# Nanobody substitutions against a DUF2141 domain-containing protein

The target was a DUF2141 domain-containing protein from Alteromonadales.

Target sequence: MNKLQGLMFASMTLMATAAVADEGHELTVVVTGVSSAEGNIRAVLCQEDEQFPNVCEIRQVVPAAEGTVKIVFPDIPAGEYAFAAFHDANDDQRLNFSQNGMPAEGLIFSQDAMGRMGPPNFQDSAFELTDDQRILAAARYFE

Starting nanobody, numbered sequentially along the chain: QVQLQESGGGLVQAGGSLRLSCAASGNTSGTGYMGWYRQAPGKEREFVAAIFGELGEGYADSVKGRFTISRDNAKNTVYLQMNSLKPEDTAVYYCASGFGRYWGQGTQVTVSS

Computed backbone of the complex, before any changes:
């Protein structure tokens, strides 16, 4: 004997519109000082929890050009990143060493972090991506 | 300043093996590049092997296939495994970092025939 008289369920459909996560941003890395058009520039864009600069998910390979090379990373979520690349002039996909013990190929790091003393760590190279962005990075060759 | 300390040198018969160690301490900025060089009496110091972070490693032609460089990042230590040693490998072996800016004191390797 239960009659009507409804319980008004306020079904709160919580409209959690998941905020449409911002799509990703376009990062353009302008590599300067490339010594020749031979081979390719092989690049990575790494997050802090990856193994900078060797094991990173985001990668690009572009043909080398003498002087300036643009490397575009589309659709990158906002966050902190480090960029590294090398000028693989002989196209063997490896960093080579000369017989004097120095790297034989040009090296590129964001923040121009390659110092006189060796490769940078992630923190030395890190920059924040918050919108579409251009950064400069100079190629360094060892004699 | 970084300090580099070599160890593991000694006297060994031709055909034998040695493992050198180079421990880095102090300011270890720049130890991402570490290399081994050697100098025999009356000769110029020459490159032996180098490692550049996780990007790769390289060897002088005279030791390729016999020597192996490796690294333990947790210990800031680089190793040189030397196999099939020859009398011409006799030298003081130096560890270097910072693209040759910093050097250890050297460790003597003597290979007897």
């Amino acid at each position: 004997m239960n009659k009507l008289q409804g319980l008004m369920f306020a079904s709160m459909t919580l409209m959690a519109t998941a905020a449409v996560a911002d799509e990703g941003h376009e990062l353009t890395v302008v590599v300067t000082g490339v010594s020749s058009a031979e081979g390719n520039i092989r690049a990575v864009l790494c997050q802090e929890d990856e193994q900078f600069p060797n094991v990173c998910e985001i990668r690009q390979v572009v043909p080398a050009a003498e002087g300036t090379v643009k490397i575009v990373f589309p659709d990158i979520p906002a966050g902190e990143y480090a960029f590294a690349a090398f000028h693989d002039a002989n196209d063997d996909q490896r960093l080579n060493f000369s017989q004097n013990g120095m790297p034989a190929e040009g090296l590129i790091f964001s923040q121009d972090a390659m110092g006189r003393m060796g490769p940078p760590n992630f923190q030395d190279s890190a920059f924040e991506l918050t919108d579409d962005q251009r950064i400069l990075a100079a190629a360094r060759y060892f004699e | 300043q970084v300090q580099l300390q070599e160890s593991g040198g000694g006297l060994v018969q031709a055909g034998g093996s040695l493992r050198l160690s180079c421990a880095a301490s102090g300011n270890t900025s720049g130890t991402g590049y570490m290399g081994w060089y050697r100098q025999a009496p009356g000769k110029e110091r020459e490159f032996v092997a180098a490692i550049f972070g996780e990007l790769g490693e390289g060897y002088a032609d005279s030791v390729k296939g016999r020597f192996t460089i490796s690294r333990d990042n947790a210990k800031n230590t680089v190793y040189l495994q030397m196999n099939s040693l020859k009398p011409e490998d006799t030298a003081v072996y130096y560890c270097a970092s910072g693209f040759g800016r910093y050097w250890g004191q050297g460790t003597q390797v003597t290979v007897s025939s």

The structures and binding effects described here all came from computational prediction rather than measurement.

## Step 1: Tryptophan in place of Tyr33, phenylalanine in place of Leu55

With these two substitutions the nanobody ranked better and became the current lead. In CDR2, Leu55 had rested against target Pro53 and Leu95. Phe55 reached the target's Val44 and strand residues Ala84, Ala85 and Phe86, while keeping Leu95 and forming a backbone hydrogen bond with it. In CDR1, Trp33 kept tyrosine's hydrogen bond to the target's Gly101 backbone but lost its packing. Binder Glu54 also gained a salt bridge with target Arg59.

A larger nonpolar ring plausibly filled the hydrophobic patch better, although neither substitution was tested alone.

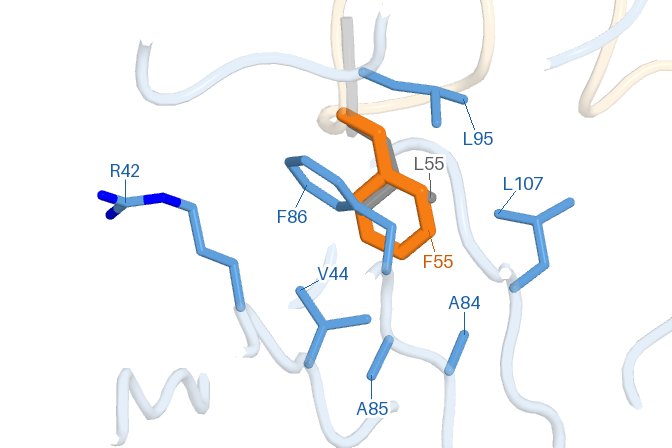
Phenylalanine (orange) in place of Leu55 (gray, old binder overlaid on the new pose), near target Val44, Ala84, Phe86 and Leu95 (blue). These views use one predicted model apiece and draw its polar contacts as dashes; the text counts only contacts that most of the models share.

## Step 2: Phenylalanine in place of Trp33, tyrosine in place of Phe55

Computed binding went down sharply, and the current lead stayed. Binder Phe33, with no side-chain donor, lost the hydrogen bond to target Gly101. Tyr55 left the strand patch and lay against target Pro53, Leu95, Phe109 and Pro119. Burying a hydroxyl among nonpolar residues is costly, which may explain that move, but either substitution could have caused the drop.

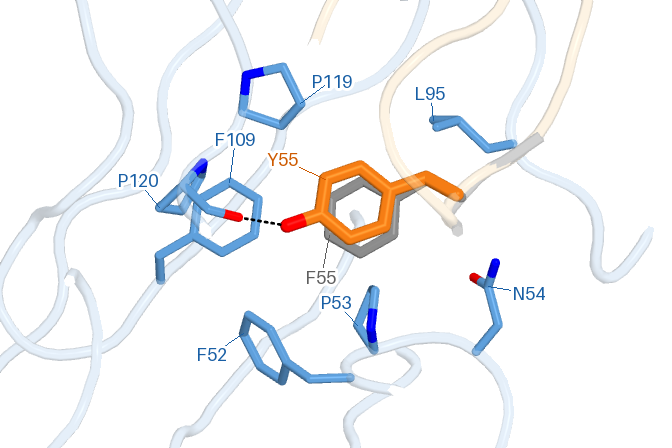
Tyrosine in place of Phe55, with the old binder overlaid on the new pose, near target Pro53, Leu95, Phe109 and Pro119.

## Step 3: Isoleucine in place of Trp33, threonine in place of Ile51

Predicted affinity was lower, so neither substitution was kept. Binder Ile33 made nonpolar contact with target Phe97 and Pro119 but gave up the Gly101 hydrogen bond. Binder position 51 only grazed target Phe97 before and after, so any effect there was probably indirect.

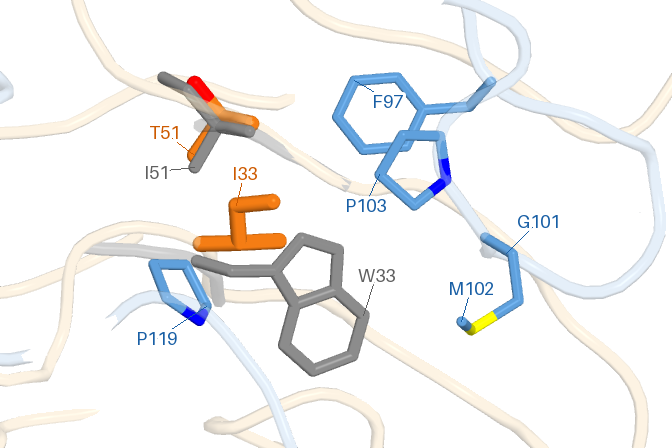
Isoleucine in place of Trp33 and threonine in place of Ile51, with target Phe97, Gly101 and Pro119.

## Step 4: Aspartate in place of Glu54, lysine in place of Phe99

This pair ranked far worse and was dropped. The shorter Asp54 still touched target Asn54 but lost the salt bridge to Arg59. In CDR3, Phe99 had lain against target Met102, Pro103, Met114, Gly118 and Pro119, of which lysine retained only Met102. A flexible, charged side chain seemed a poor match for that nonpolar surface.

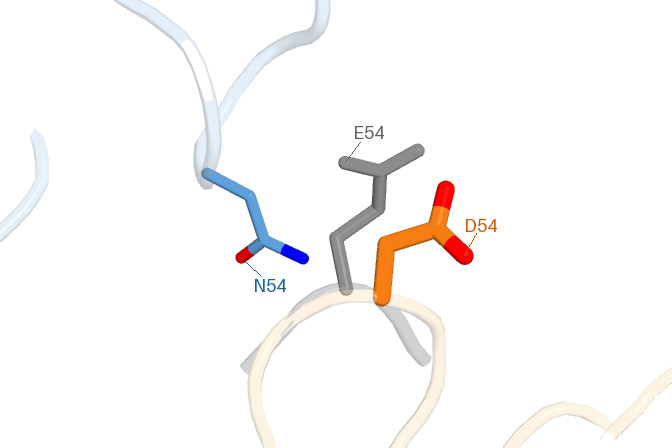
Aspartate in place of Glu54 beside target Asn54, with the old binder overlaid on the new pose.

## Step 5: Arginine in place of both Phe52 and Phe55

By the model, this variant was far less likely to bind, and it was discarded. Binder Phe52 had covered target Pro53, Leu95, Phe97, Pro103, Leu107 and Pro119, while binder Phe55 occupied the strand patch. The variant could not be placed reliably, so its contacts were unknown. Putting two charges into such a hydrophobic area was the likely problem.

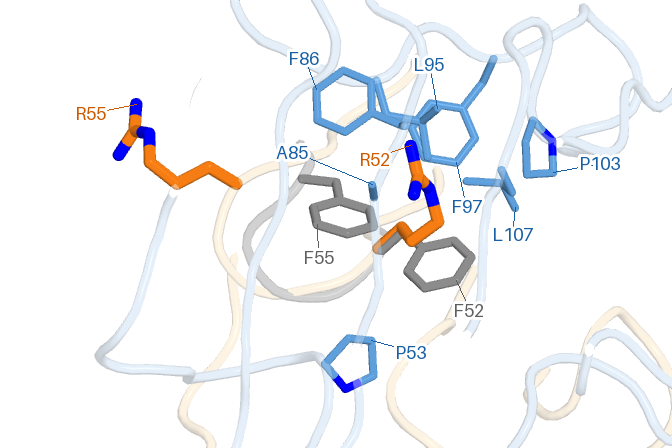
Arginines in place of Phe52 and Phe55, overlaid on the earlier design's pose, near target Phe86, Leu95 and Phe97.

## Step 6: Threonine in place of Ser29, leucine in place of Gly32

Computed binding went up, and both CDR1 substitutions joined the current lead. Gly32 had hardly reached the target, whereas leucine settled against target Pro53, Phe109 and Pro119. Ser29 had hydrogen-bonded to target Asn121, which threonine only brushed. The added hydrophobic contact may have outweighed that lost bond, though the two effects were not separated.

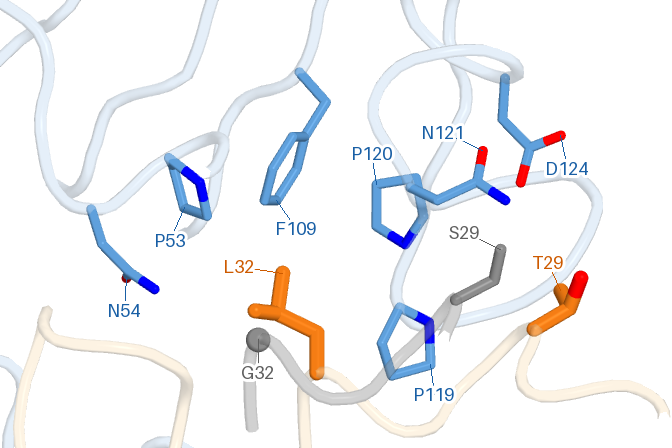
Leucine in place of Gly32 and threonine in place of Ser29, with target Pro53, Phe109, Pro119 and Asn121.

## Step 7: Proline in place of Leu32, glycine in place of Ala50

The variant was predicted to bind much more weakly and was set aside. Binder Pro32 still met target Pro53 and Pro119 but no longer Phe109. Gly50 lacked the methyl group that had rested on target Phe97. Both substitutions removed nonpolar contact, and both may also have disturbed the backbone, since proline restricts it and glycine loosens it.

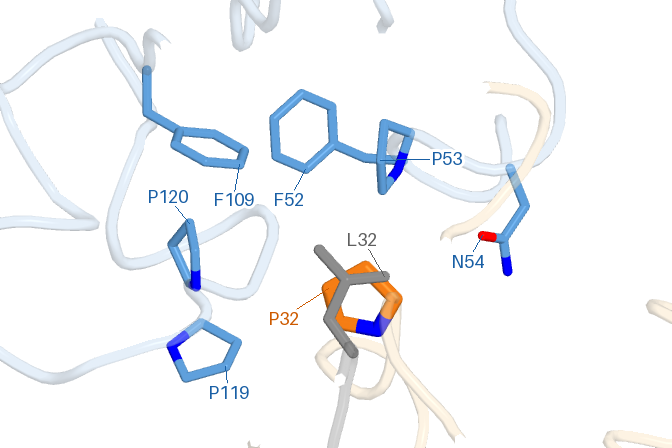
Proline in place of Leu32, with target Pro53, Phe109 and Pro119.

## Step 8: Phenylalanine in place of Trp33, glutamine in place of Gly56

Predicted affinity was far lower, leaving the current lead unchanged. Binder Phe33 touched target Phe97, Met102, Pro103 and Pro119 but lacked the Gly101 hydrogen bond. Gln56 reached target Arg94 and bonded to the Leu95 backbone, where glycine had made little contact. Meanwhile, binder Phe55 lost its own bond to target Leu95 and its contacts with Pro53 and Ala84. The new interactions apparently did not repay those losses.

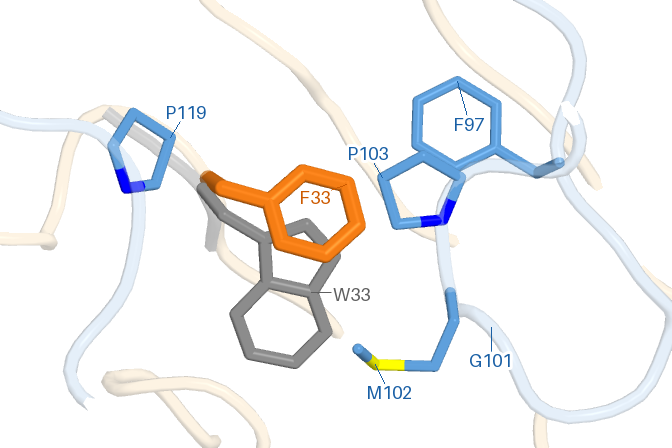
Phenylalanine in place of Trp33, with target Phe97, Gly101, Met102 and Pro119.

## Step 9: Glycine in place of Glu54

This single substitution was predicted to bind more tightly and was carried forward. Glycine kept the backbone hydrogen bond to target Asn54 while shedding glutamate's packing against it. Binder Phe52 traded target Pro119 for Met114, and binder Trp33 lost target Met102. These contacts did not clearly explain the gain; glycine's backbone freedom may have let CDR2 sit with less strain.

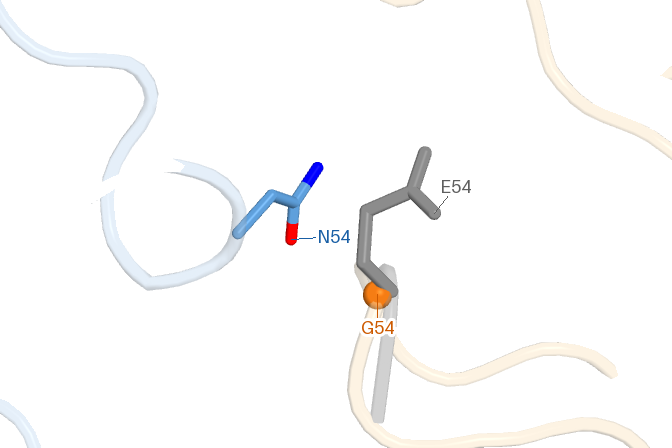
Glycine in place of Glu54 beside target Asn54.

## Step 10: Serine in place of Leu32, threonine in place of Gly56

The design ranked far worse than the current lead and was not kept. Small, polar Ser32 lost leucine's hold on target Pro53 and Phe109. Thr56 added contacts with target Arg94, Leu95 and Phe97, including a hydrogen bond to the arginine, but binder Phe55 again lost target Ala84. Together with step 8, this suggested that a side chain at binder position 56 might unsettle its neighbor.

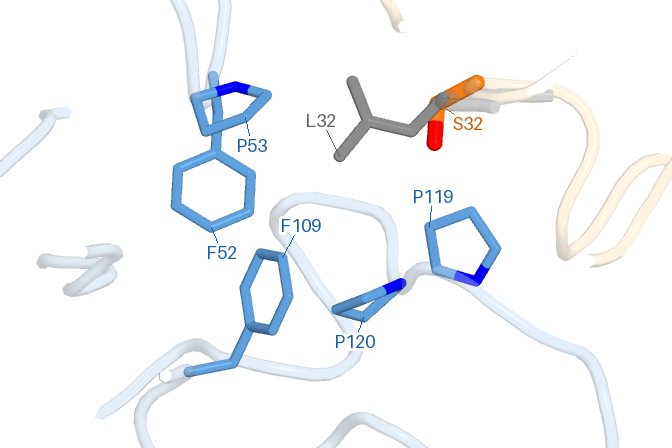
Serine in place of Leu32, with target Pro53, Phe109 and Pro119.

## Step 11: Valine in place of Trp33, phenylalanine in place of Gly58

Binding became much less likely, by the model, and the current lead stood. No dependable pose emerged from which to read new contacts. Valine could not supply tryptophan's side-chain hydrogen bond to target Gly101, and a bulky ring may not have fitted where binder Gly58 had skimmed target Phe97.

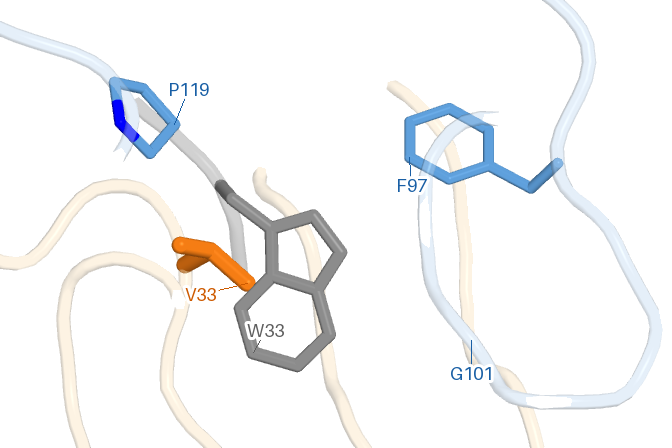
Valine in place of Trp33, with target Phe97, Gly101 and Pro119.

## Step 12: Leucine in place of Trp33, threonine in place of Gly54

Computed binding went down, and both substitutions were dropped. Binder Leu33 lay against target Phe97, Pro103 and Pro119 without bonding to Gly101. Thr54 kept the backbone bond to target Asn54 and added packing there. As with isoleucine in step 3, nonpolar contact at position 33 seemed an incomplete replacement for tryptophan, though losing the glycine may also have mattered.

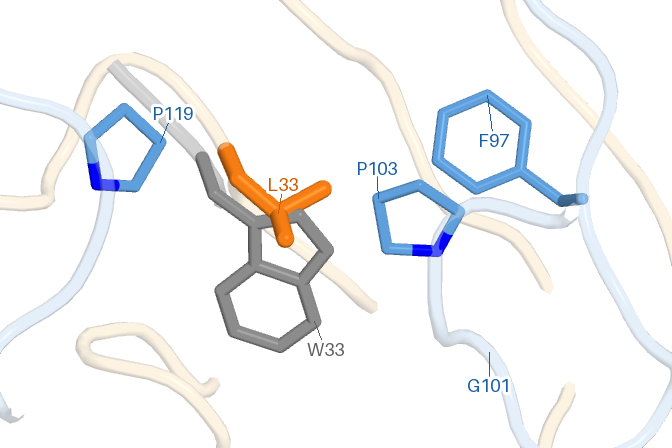
Leucine in place of Trp33, with target Phe97, Gly101, Pro103 and Pro119.

## Step 13: Phenylalanine in place of Trp33, threonine in place of Phe99

This combination ranked far worse and was rejected. Its placement on the target was too uncertain to assign contacts. It removed both the donor for target Gly101 and the ring that had spanned target Met102, Pro103, Met114, Gly118, Pro119 and Phe142, probably weakening two anchors at once.

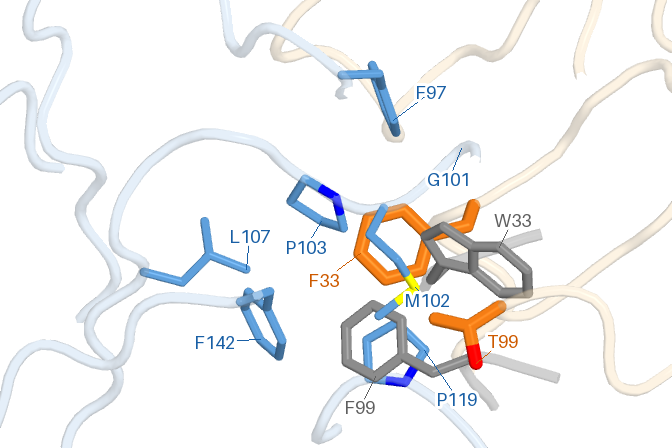
Threonine in place of Phe99 and phenylalanine in place of Trp33, with target Gly101, Met102, Pro119 and Phe142.

## Step 14: Isoleucine in place of Phe99

Predicted affinity was much lower, so phenylalanine stayed. Of the ring's target partners, isoleucine held only Met102. The hydrogen bonds from binder Gly30 to target Pro119 and from binder Trp33 to target Gly101 also disappeared. Because this substitution came alone, it suggested that hydrophobicity was not enough here, and that the broad, flat ring helped seat CDR1 as well.

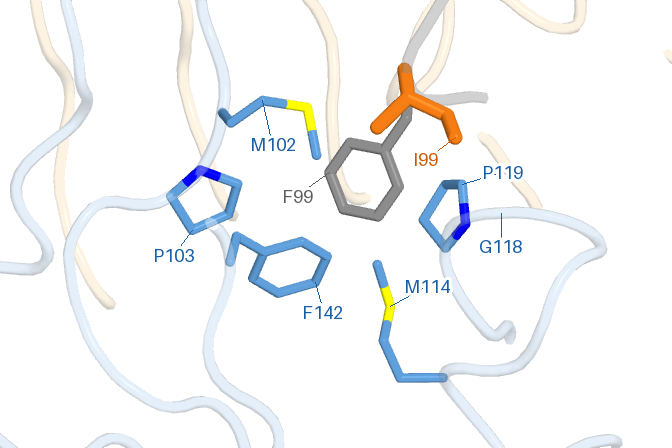
Isoleucine in place of Phe99, with target Met102, Pro103, Met114 and Phe142.

## Step 15: Tryptophan in place of Thr29, leucine in place of Gly54

The nanobody was predicted to bind far more weakly, and neither substitution was retained. Where Thr29 had made only glancing contact, tryptophan lay against target Met117 and Gly118 and hydrogen-bonded to Asp124. Binder Leu54 kept the backbone bond to target Asn54 and added packing, while binder Phe52 lost target Met114. The mostly added contacts did not explain so large a drop; reduced flexibility at position 54 was one possibility.

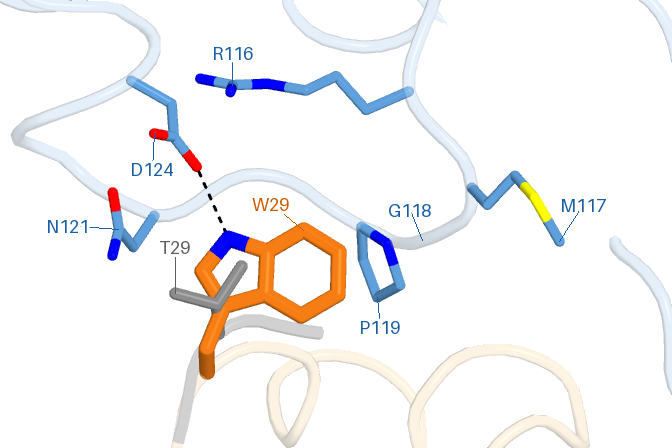
Tryptophan in place of Thr29, with target Met117, Gly118 and Asp124.

## Step 16: Threonine in place of both Ala50 and Phe99

Computed binding fell steeply, and the current lead remained. Binder Thr50 kept alanine's contact with target Phe97 and added Gly101, but Thr99 found no stable partner. The pose shifted, and binder Leu32 lost target Pro53 and Phe109. This resembled step 14, where removing the ring alone had disturbed CDR1.

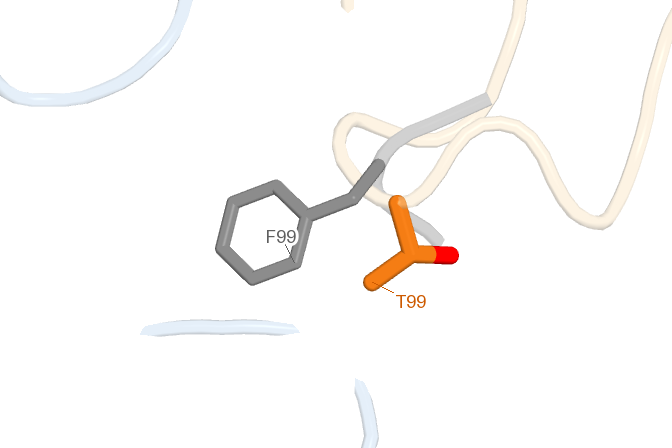
Threonine in place of Phe99, with the old binder overlaid on the new pose and no target residue close enough to draw.

## The best design

The design from step 9 was the best overall and ranked far better than the start, with a confidently predicted interface. It carried Thr29, Leu32, Trp33, Gly54 and Phe55 as its substitutions.

Final sequence: QVQLQESGGGLVQAGGSLRLSCAASGNTTGTLWMGWYRQAPGKEREFVAAIFGGFGEGYADSVKGRFTISRDNAKNTVYLQMNSLKPEDTAVYYCASGFGRYWGQGTQVTVSS

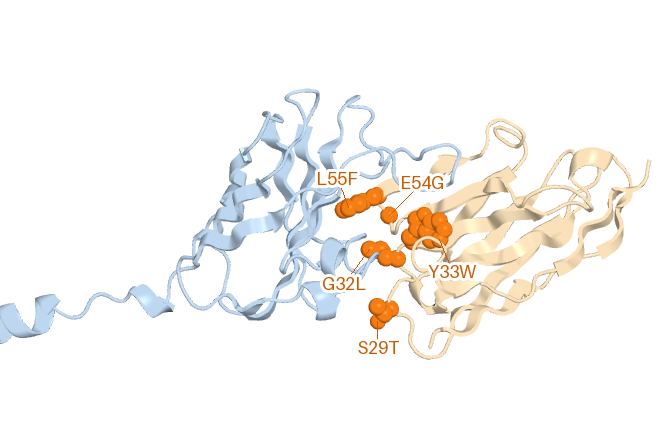
The final complex, with the target pale blue, the binder pale orange and the side chains that differ from the start as orange spheres.

## What this target wants from a binder

The predictions favored nonpolar rings on the target's hydrophobic surface. Binder Phe99 covered the patch around target Met102, Met114 and Phe142, and had the clearest evidence, since even isoleucine ranked far worse. Binder Phe55 reached target Ala84 through Phe86, and binder Phe52 lay around target Leu95, Phe97 and Leu107.

In CDR1, the model favored leucine at 32, against target Pro53 and Phe109, and tryptophan at 33, offering both a ring and a donor for the target's Gly101 backbone. In CDR2 it favored small residues beside the rings: glycine at 54 and, on evidence from paired substitutions only, glycine at 56 and alanine at 50. Binder Tyr37, Phe47, Tyr59 and Asp61 held the target's loop from Gln99 to Gly101, and binder Glu57 formed a salt bridge with target Arg94, but none was varied.

The predictions argued against charged or polar replacements for the three phenylalanines, losing the donor at 33, and adding peripheral contacts at the expense of these anchors.